Designing a minibinder for a Pediococcus argentinicus nucleotidyltransferase

The target is a nucleotidyltransferase family protein from Pediococcus argentinicus, or possibly one domain of it. The site spans helices, strands and loops, and mixes aromatic side chains with polar and charged ones.

Target sequence: MKYLNDLKKIISDNEELMKALRVVKKADLKQGCIAAGAIRNLVWSQLMQQEIPGLHDVDVVFFDPSKTYSDNKKIQDALKLEYSALNWEVKNEFYMNTHNNKETPKFKSVEDAIAHFTETATAVGAYLDDDNQLEIIAPYGLDDLFELKLRPTPYFENDQSVFIKRVESKEWTNKWSQLKLIYN

Starting binder, 67 residues: SIKDMTIEEMAALLKSFLGGDDKAAMKEVRDEVFGLLTADQIEELFSYFTKEELKELQALQMIGDSN

Predicted starting complex, target first:
Amino acid sequence: MKYLNDLKKIISDNEELMKALRVVKKADLKQGCIAAGAIRNLVWSQLMQQEIPGLHDVDVVFFDPSKTYSDNKKIQDALKLEYSALNWEVKNEFYMNTHNNKETPKFKSVEDAIAHFTETATAVGAYLDDDNQLEIIAPYGLDDLFELKLRPTPYFENDQSVFIKRVESKEWTNKWSQLKLIYN
Amino acid sequence: SIKDMTIEEMAALLKSFLGGDDKAAMKEVRDEVFGLLTADQIEELFSYFTKEELKELQALQMIGDSN
């Protein structure tokens, strides 16, 4: 995977994110990982030589059919006790399936759920394995993230208005002026 | 009162937030609705949404999404 070692270095050099990864590992979530904005924003800030923002919003995703939806709040509260400075958002992707039963199958894994995020640069996850080694989930690879491309995932490629509205509401091109919008 | 709604009525409630800007209120309603339902009932709930509406929920960070 191109850029894999670059991403691992950027993450491992970040003390706040590494601490958050250790907290998530301790929670022992099935396929648990930190995903999306916490990783994407760090990479964009690093590549554009901007001041690295303090870690604040952390999305934690996992996939466990044996848990209830209400367990998300309990897990989130437990993470908050371990690292109270962060705004933890915990989602069991088993319950977050965007497919109806008539047209598409359910999510089968956290990687499958990540593949349905809105942008390829957002469709990334990281976790510490049983040996405390940093592992990356990137169903579309890391090329768009590291090449500063804002591209909808295949799930959103025919829904340009949704994609454009999200980019505008986040003000990403104002915050990171070298981003390139890729859609058609 | 949400506990007394049918799944169709719960879907209509969530849809009423589409096009608005009160994400905090929408997240609270989502968590109450999903907390009352089994996984199979959440699948039935999503059957009341068009594909476009489900993608809008995802872009608003209600399902499958992140910051």
């Amino acid at each position: 995977m191109k850029y894999l070692n670059d991403l691992k270095k950027i993450i491992s050099d970040n003390e706040e994110l590494m601490k958050a990864l250790r907290v998530v590992k301790k929670a022992d979530l099935k396929q648990g990982c930190i995903a999306a904005g916490a990783i994407r924003n760090l990479v964009w800030s690093q590549l554009m030589q901007q001041e690295i923002p303090g870690l604040h919003d952390v999305d934690v995703v996992f996939f466990d059919p044996s848990k209830t939806y209400s367990d998300n709040k309990k897990i989130q509260d437990a993470l908050k006790l371990e690292y109270s400075a962060l705004n933890w958002e915990v989602k069991n992707e088993f319950y977050m399936n965007t497919h109806n039963n008539k047209e598409t199958p359910k999510f089968k894994s956290v990687e499958d759920a990540i593949a349905h995020f809105t942008e390829t640069a957002t469709a990334v996850g990281a976790y510490l394995d049983d040996d405390n080694q940093l592992e990356i989930i990137a169903p579309y690879g890391l090329d768009d993230l590291f090449e500063l491309k804002l591209r909808p995932t295949p799930y959103f490629e025919n829904d340009q208005s949704v994609f454009i509205k999200r980019v505008e509401s986040k003000e990403w091109t104002n915050k990171w002026s070298q981003l390139k919008l890729i859609y058609n | 009162s949400i506990k007394d709604m049918t799944i169709e009525e719960m879907a209509a409630l969530l849809k009423s937030f589409l096009g608005g800007d009160d994400k905090a209120a929408m997240k609270e309603v989502r968590d109450e609705v999903f907390g009352l339902l089994t996984a199979d009932q959440i699948e039935e709930l999503f059957s009341y949404f068009t594909k476009e509406e489900l993608k809008e929920l995802q872009a608003l960070q209600m399902i499958g999404d992140s910051n």

Every structure and outcome here comes from a computational prediction, and none is measured in an assay. Target residues are always identified as the target's, and all others belong to the binder. Each candidate is made from the running best, initially the starting design, and compared with it.

What does F46L+E52D+Q58A+Q61K do in helices 3 and 4? It is predicted to be damaging, and the binder cannot be placed reliably. In the starting design, F46 rests against target N97, while Q58 hydrogen-bonds to the backbone of target H116 and lies against target F156. E52 and Q61 make little or no contact. Shrinking the two engaged side chains is a plausible cause, though no replacement is isolated.

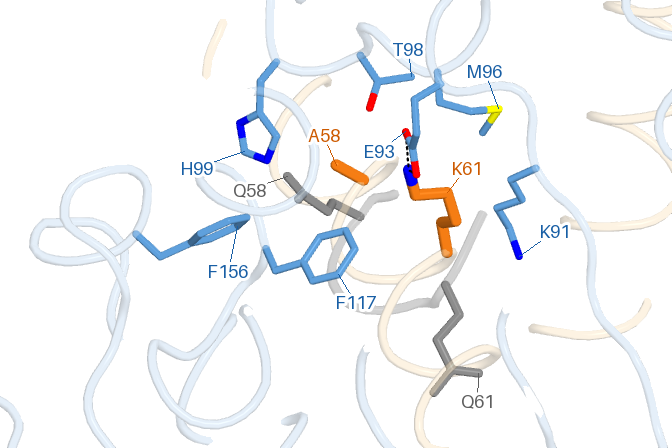
Q61K and Q58A near target K91, T98 and F156, with old side chains gray, new ones orange and target residues blue. These views use one predicted model apiece and draw its polar contacts as dashes; a bond that most other predictions lack is treated as absent in the text.

How does K55M+A59H fare in helix 4? It is inferior by the score. K55 forms a salt bridge with target D159 and a hydrogen bond to the backbone of target Y155, and methionine keeps neither. H59 gains hydrogen bonds to target T118 and R166, which alanine only grazes, but the binder shifts and its tail loses bonds to target R166 and D59. The larger histidine may fit only at a cost elsewhere.

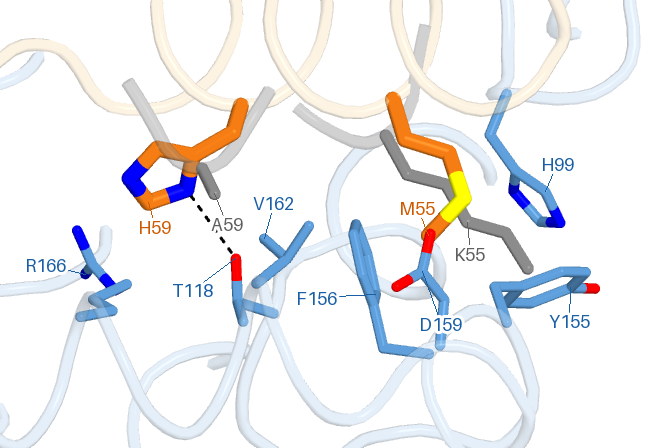
K55M and A59H with target T118, Y155, D159 and R166.

What follows from D65E+S66E in the tail? The pair is predicted to be tolerated, with no clear change, so the running best stays. D65 gives up a salt bridge to target R166 and a backbone bond to target K91, and E65 sits near the like-charged target E89. E66 loses serine's contacts with target D59 and R166. This particular tail arrangement appears dispensable.

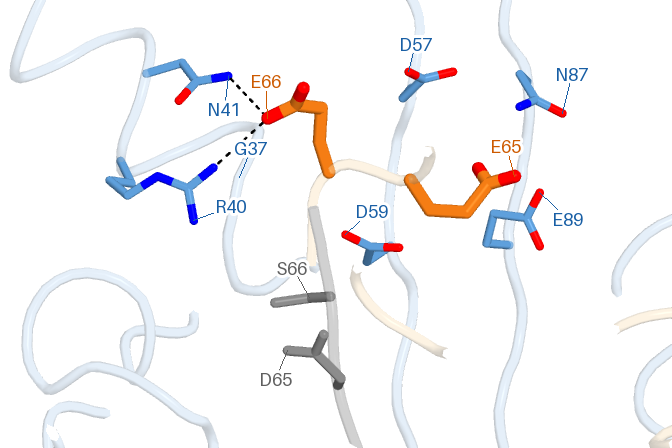
S66E and D65E near target R40, D59 and E89, with the old binder laid onto the new pose.

How does F34E+G35S+A39Y+D65V compare? By the score, it is inferior. E34 adds a salt bridge to target K91, Y39 hydrogen-bonds to target K106, and V65 trades polar contacts for packing against target F117. However, R30 and D31 in helix 2 both lose their hydrogen bonds to target Y69. The new contacts may not repay that disturbance.

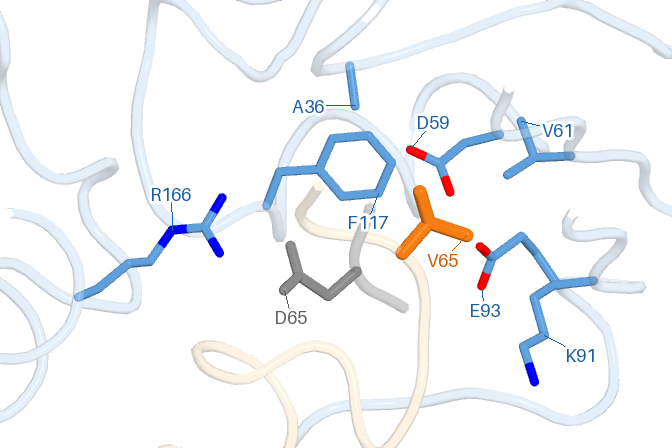
D65V with target K91, F117 and R166.

What happens with F34L+G35P in helix 2? This is predicted to be severely damaging, and no dependable complex emerges. F34 normally leans on target Y69, with G35 at the edge of the interface. Proline lacks the backbone hydrogen that a helix needs, making it the likelier culprit, although the smaller leucine arrives with it.

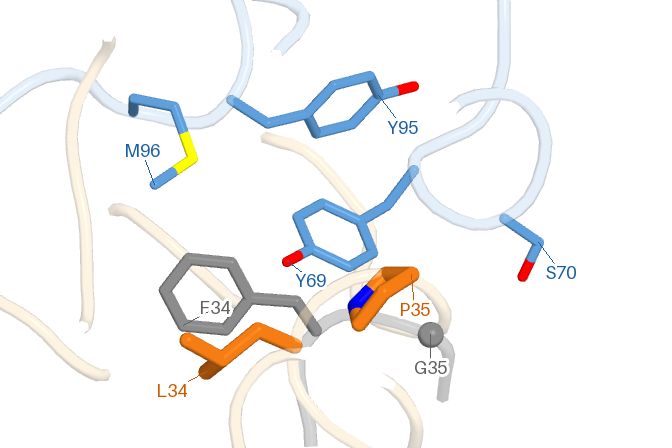
F34L and G35P laid onto the earlier design's pose, beside target Y69 and S70.

What is the effect of L54T+M62E in helix 4? The candidate is far inferior by the score, and its position on the target is uncertain. L54 and M62 only brush target T98 and M96, respectively, so lost contacts explain little. Perhaps polar side chains suit this face poorly, or threonine weakens the helix.

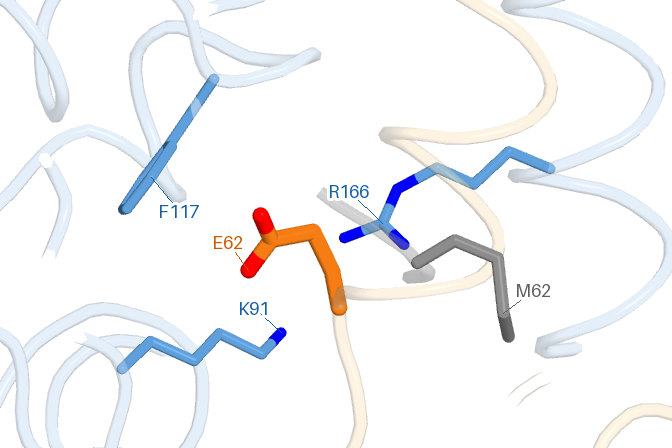
M62E laid onto the earlier design's pose, near target K91, F117 and R166.

How does helix 3 take A39L+E43S? The replacements are predicted to be damaging and leave no trustworthy binding mode. A39 sits against target F94 and Y95, where leucine might fit awkwardly. Serine cannot keep the salt bridge from E43 to target K106. Either change could be responsible.

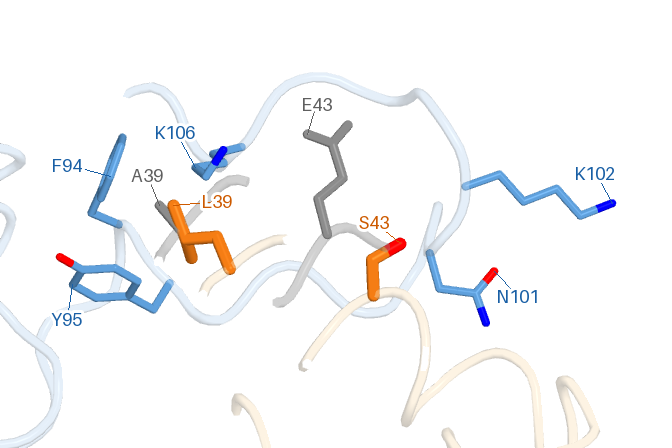
A39L and E43S with target F94, Y95 and K106.

What does F46Y+I63Q bring? It is predicted to be advantageous and becomes the running best. Y46 keeps the ring against target N97, reaches target T98 and adds a hydrogen bond to the backbone of target Y95. Q63 exchanges isoleucine's packing against target M96 and T98 for a backbone bond to target K170. Meanwhile L54 settles against target T98, and M62 against target F117 and T118. Adding a hydroxyl while retaining the ring is an attractive explanation, but the two replacements share the credit.

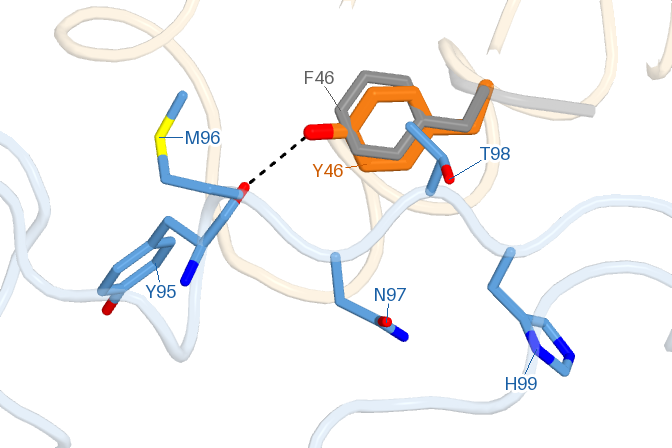
F46Y beside target Y95, N97 and T98.

On this new background, how does Q58S+S66Q do? It comes out inferior by the score. The short S58 bonds to target T98 in place of glutamine's contacts with target H116 and F156. Q66 loses the hydrogen bonds that S66 now makes to target G37 and D59, and the binder shifts. As with Q58A, the result suggests that reach matters at position 58.

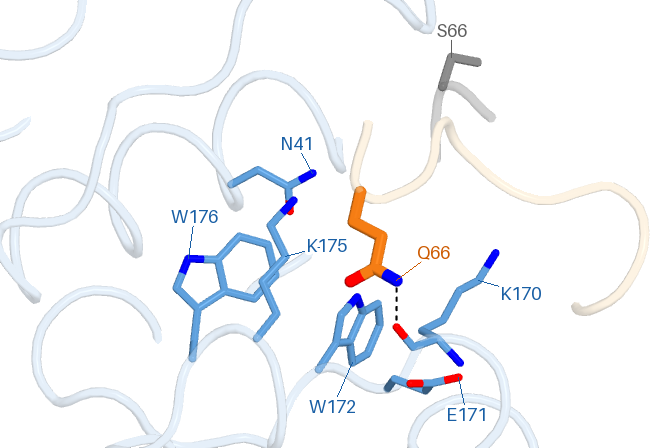
S66Q near target K170 and W172, with the old binder laid onto the new pose.

What comes of R30K+K55P? The prediction is that it is strongly damaging, with no reliable placement. R30 hydrogen-bonds to target Y69 and touches target M96, while K55 lies across target Y155, F156 and D159. Lysine at least preserves the charge at position 30, whereas proline probably distorts helix 4 as well as removing a long side chain.

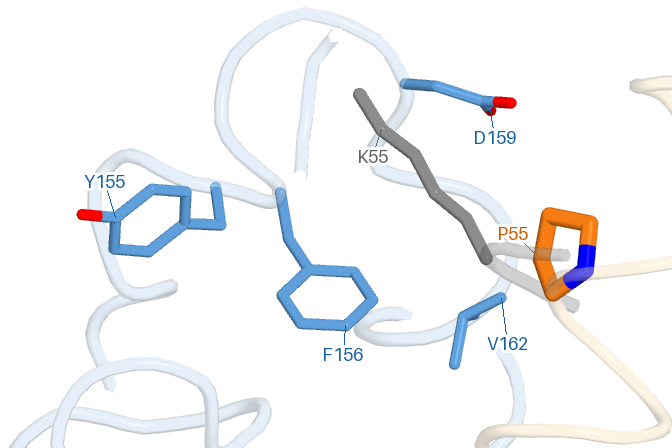
K55P with target Y155, F156 and D159.

Where does G19A+D21P+I42K+Y46I stand? It is far inferior by the score, and the complex is unresolved. The loop residues G19 and D21 have no lasting contacts, though replacing them could restrict the backbone. In helix 3, I42K puts a charge where isoleucine meets target Y95, and Y46I removes both ring and hydroxyl. Several plausible causes therefore coincide.

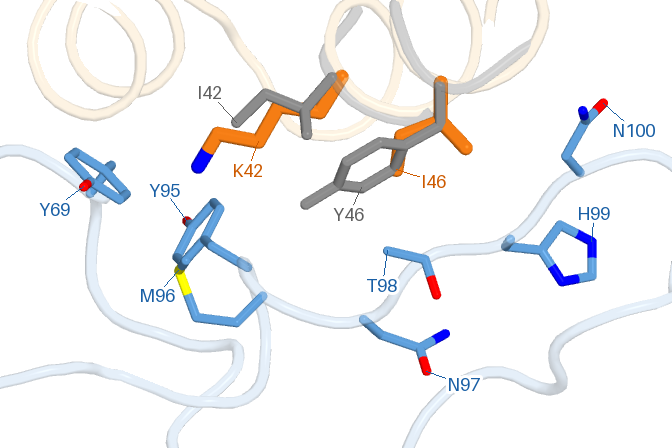
Y46I and I42K laid onto the earlier design's pose, near target Y69, Y95 and N97.

What about K27L+D31V+Y46W+Q58E? This set is predicted to be highly damaging, and no convincing pose remains. The nonpolar replacements cannot keep the salt bridge from K27 to target E89 or the hydrogen bond from D31 to target Y69. Tryptophan is bulkier than tyrosine and lacks its hydroxyl. Glutamate matches glutamine's length but ordinarily cannot donate a hydrogen bond, which the backbone of target H116 may require.

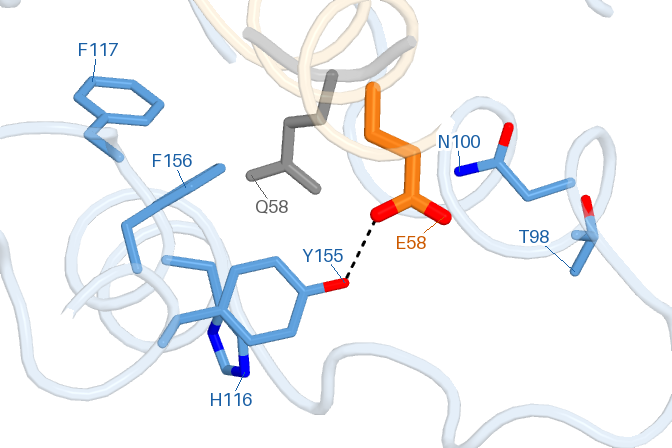
Q58E with target H116, F117 and F156.

How does T50Q+Q58K turn out? By the score, it is greatly inferior. Loop position 50 makes no steady contact before or after. K58 leaves target H116 and F156 for target N97 and T98, and as the binder moves, A39 and I42 lose their packing against target F94 and Y95. Suspicion again falls on position 58, where a long side chain alone seems insufficient.

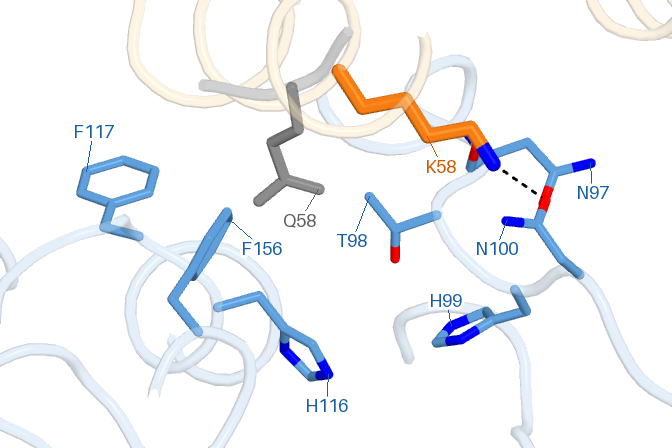
Q58K among target N97, T98, H116 and F156.

What results from F34M+Y46L+E56D+M62H? It is predicted to be very damaging. M34 still meets target Y69, and position 56 remains marginal. L46, however, loses the bond to target Y95 and only skims target N97 and T98. H62 finds a hydrogen bond to target E93, but the pose shifts, costing A39 and K55 some packing. Positions 46 and 62 seem the likeliest sources of harm.

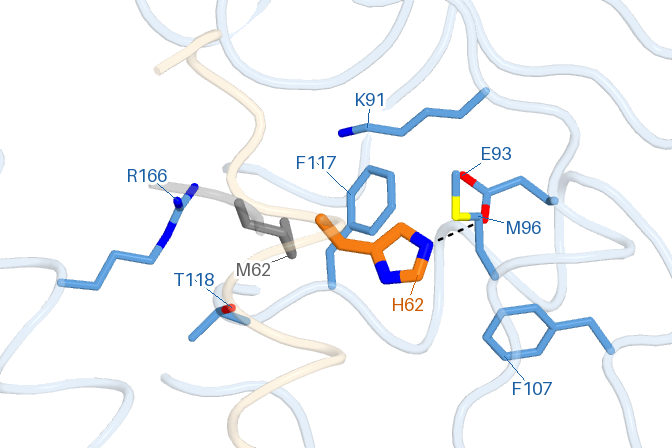
M62H with target E93, M96, F107 and F117.

How does the binder respond to E43D+F49G+E56P+S66Q? The candidate is much inferior by the score and cannot be positioned with confidence. E43D shortens the partner of target K106, and S66Q replaces the residue bonded to target G37 and D59. F49 and E56 hardly engage the target, but a flexible glycine in the loop and a proline in helix 4 could undermine the fold.

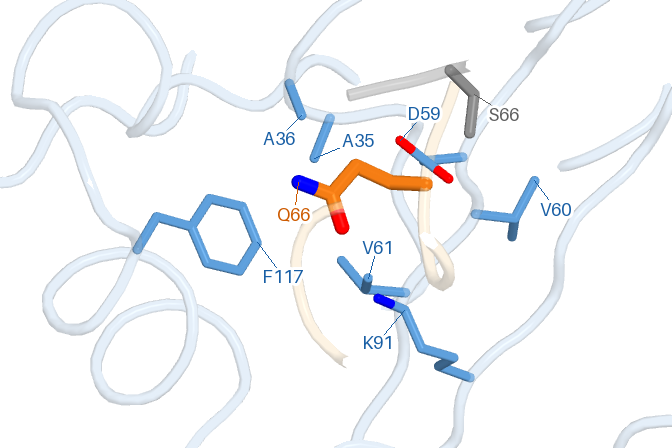
S66Q laid onto the earlier design's pose, near target A36, D59 and K91.

What does L36Q+L57F do in helices 2 and 4? It is superior by the score and is carried forward as the running best. Neither position holds a steady target contact, before or after. Elsewhere, the G20 backbone gains a bond to target K165, while M62 loses contacts with target T118 and R166. The contacts do not explain the gain, which may come from altered packing within the binder.

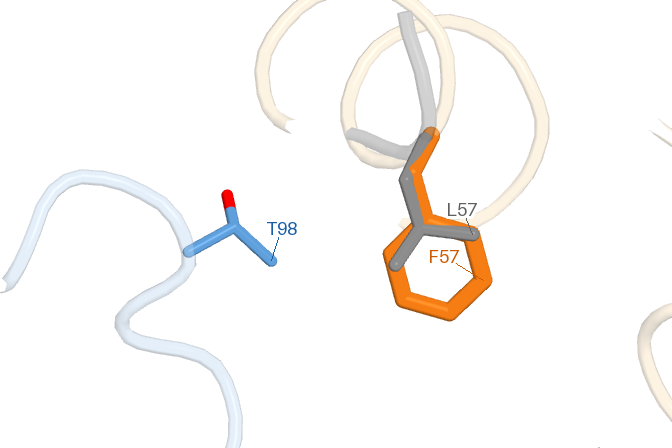
L57F with target T98.

How does R30S+F34L+D40E+Q61Y perform? Predicted to be advantageous, it takes over as the running best. S30 abandons arginine's bonds to target Y69 and E89, but also removes a positive charge near target K91. Y61 keeps the backbone bond to that lysine, packs against it and supplies its own hydrogen bond to target Y69. L34 still touches target Y69, now joined by I42, and position 40 has no steady contact either way. Tyrosine may be assuming arginine's role without the repulsion, though it is not tested alone. The acceptance of L34 also points toward proline as the trouble in F34L+G35P.

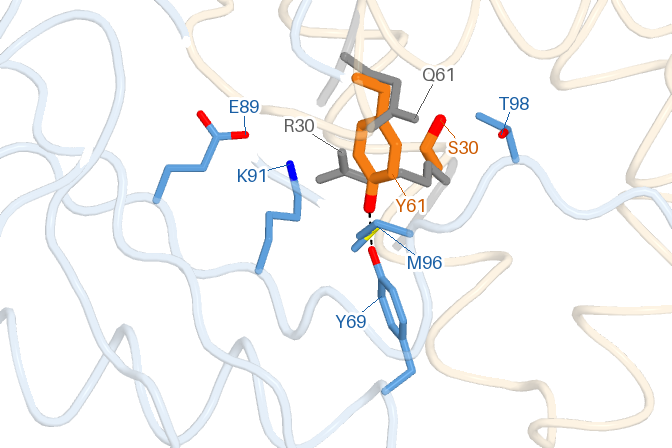
Q61Y and R30S with target Y69, E89 and K91.

What happens with K51Q+K55A in helix 4? It is predicted to be tolerated, about level with the running best, and is not kept. Position 51 swaps packing against target E103 for a hydrogen bond to the backbone of target T98. A55 still touches target F156 and D159 but loses the salt bridge and the bond to target Y155. Those polar contacts thus appear dispensable, unless Q51 compensates for them.

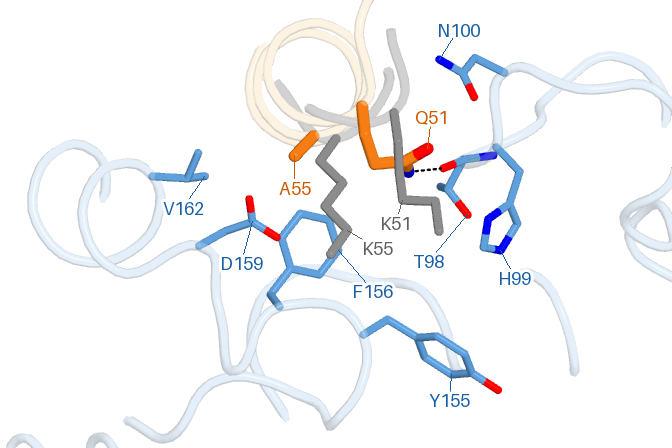
K55A and K51Q with target T98, Y155, F156 and D159.

The overall best design carries R30S+F34L+L36Q+D40E+F46Y+L57F+Q61Y+I63Q. It is far superior to the start by the score, and its interface is predicted with confidence.

Final sequence: SIKDMTIEEMAALLKSFLGGDDKAAMKEVSDEVLGQLTAEQIEELYSYFTKEELKEFQALYMQGDSN

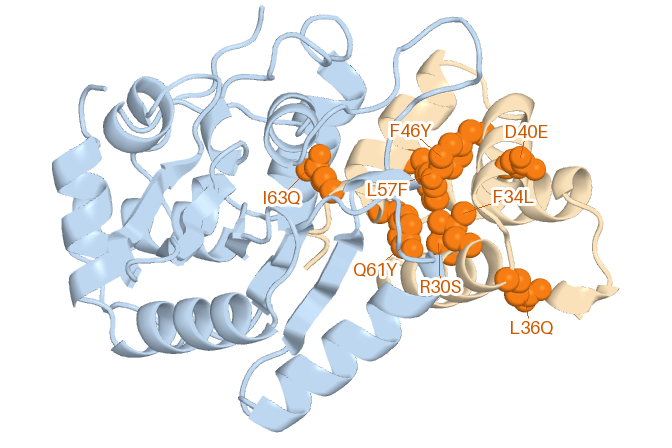
The whole final complex, with the target pale blue, the binder pale orange and side chains that differ from the start as orange spheres.

For this target, the predictions favor side chains that both pack and hydrogen-bond: tyrosine at 46 against target Y95 and N97, glutamine at 58 against target H116 and F156, tyrosine at 61 between target Y69 and K91, and glutamine at 63 beside target F117 and T118. Around them, they favor nonpolar residues at 34 and 42 against target Y69, at 54 against target T98 and at 62 against target M96. Salt bridges join E43 to target K106, K55 to target D159, and D65 to target R40, R166 and K170, although positions 55 and 65 show some latitude.

The predictions disfavor proline within the helices, charged residues at 42, 58 or 62, a shortened side chain at 58, and aliphatic residues or tryptophan at 46. Because every candidate combines replacements, each of these preferences remains an inference.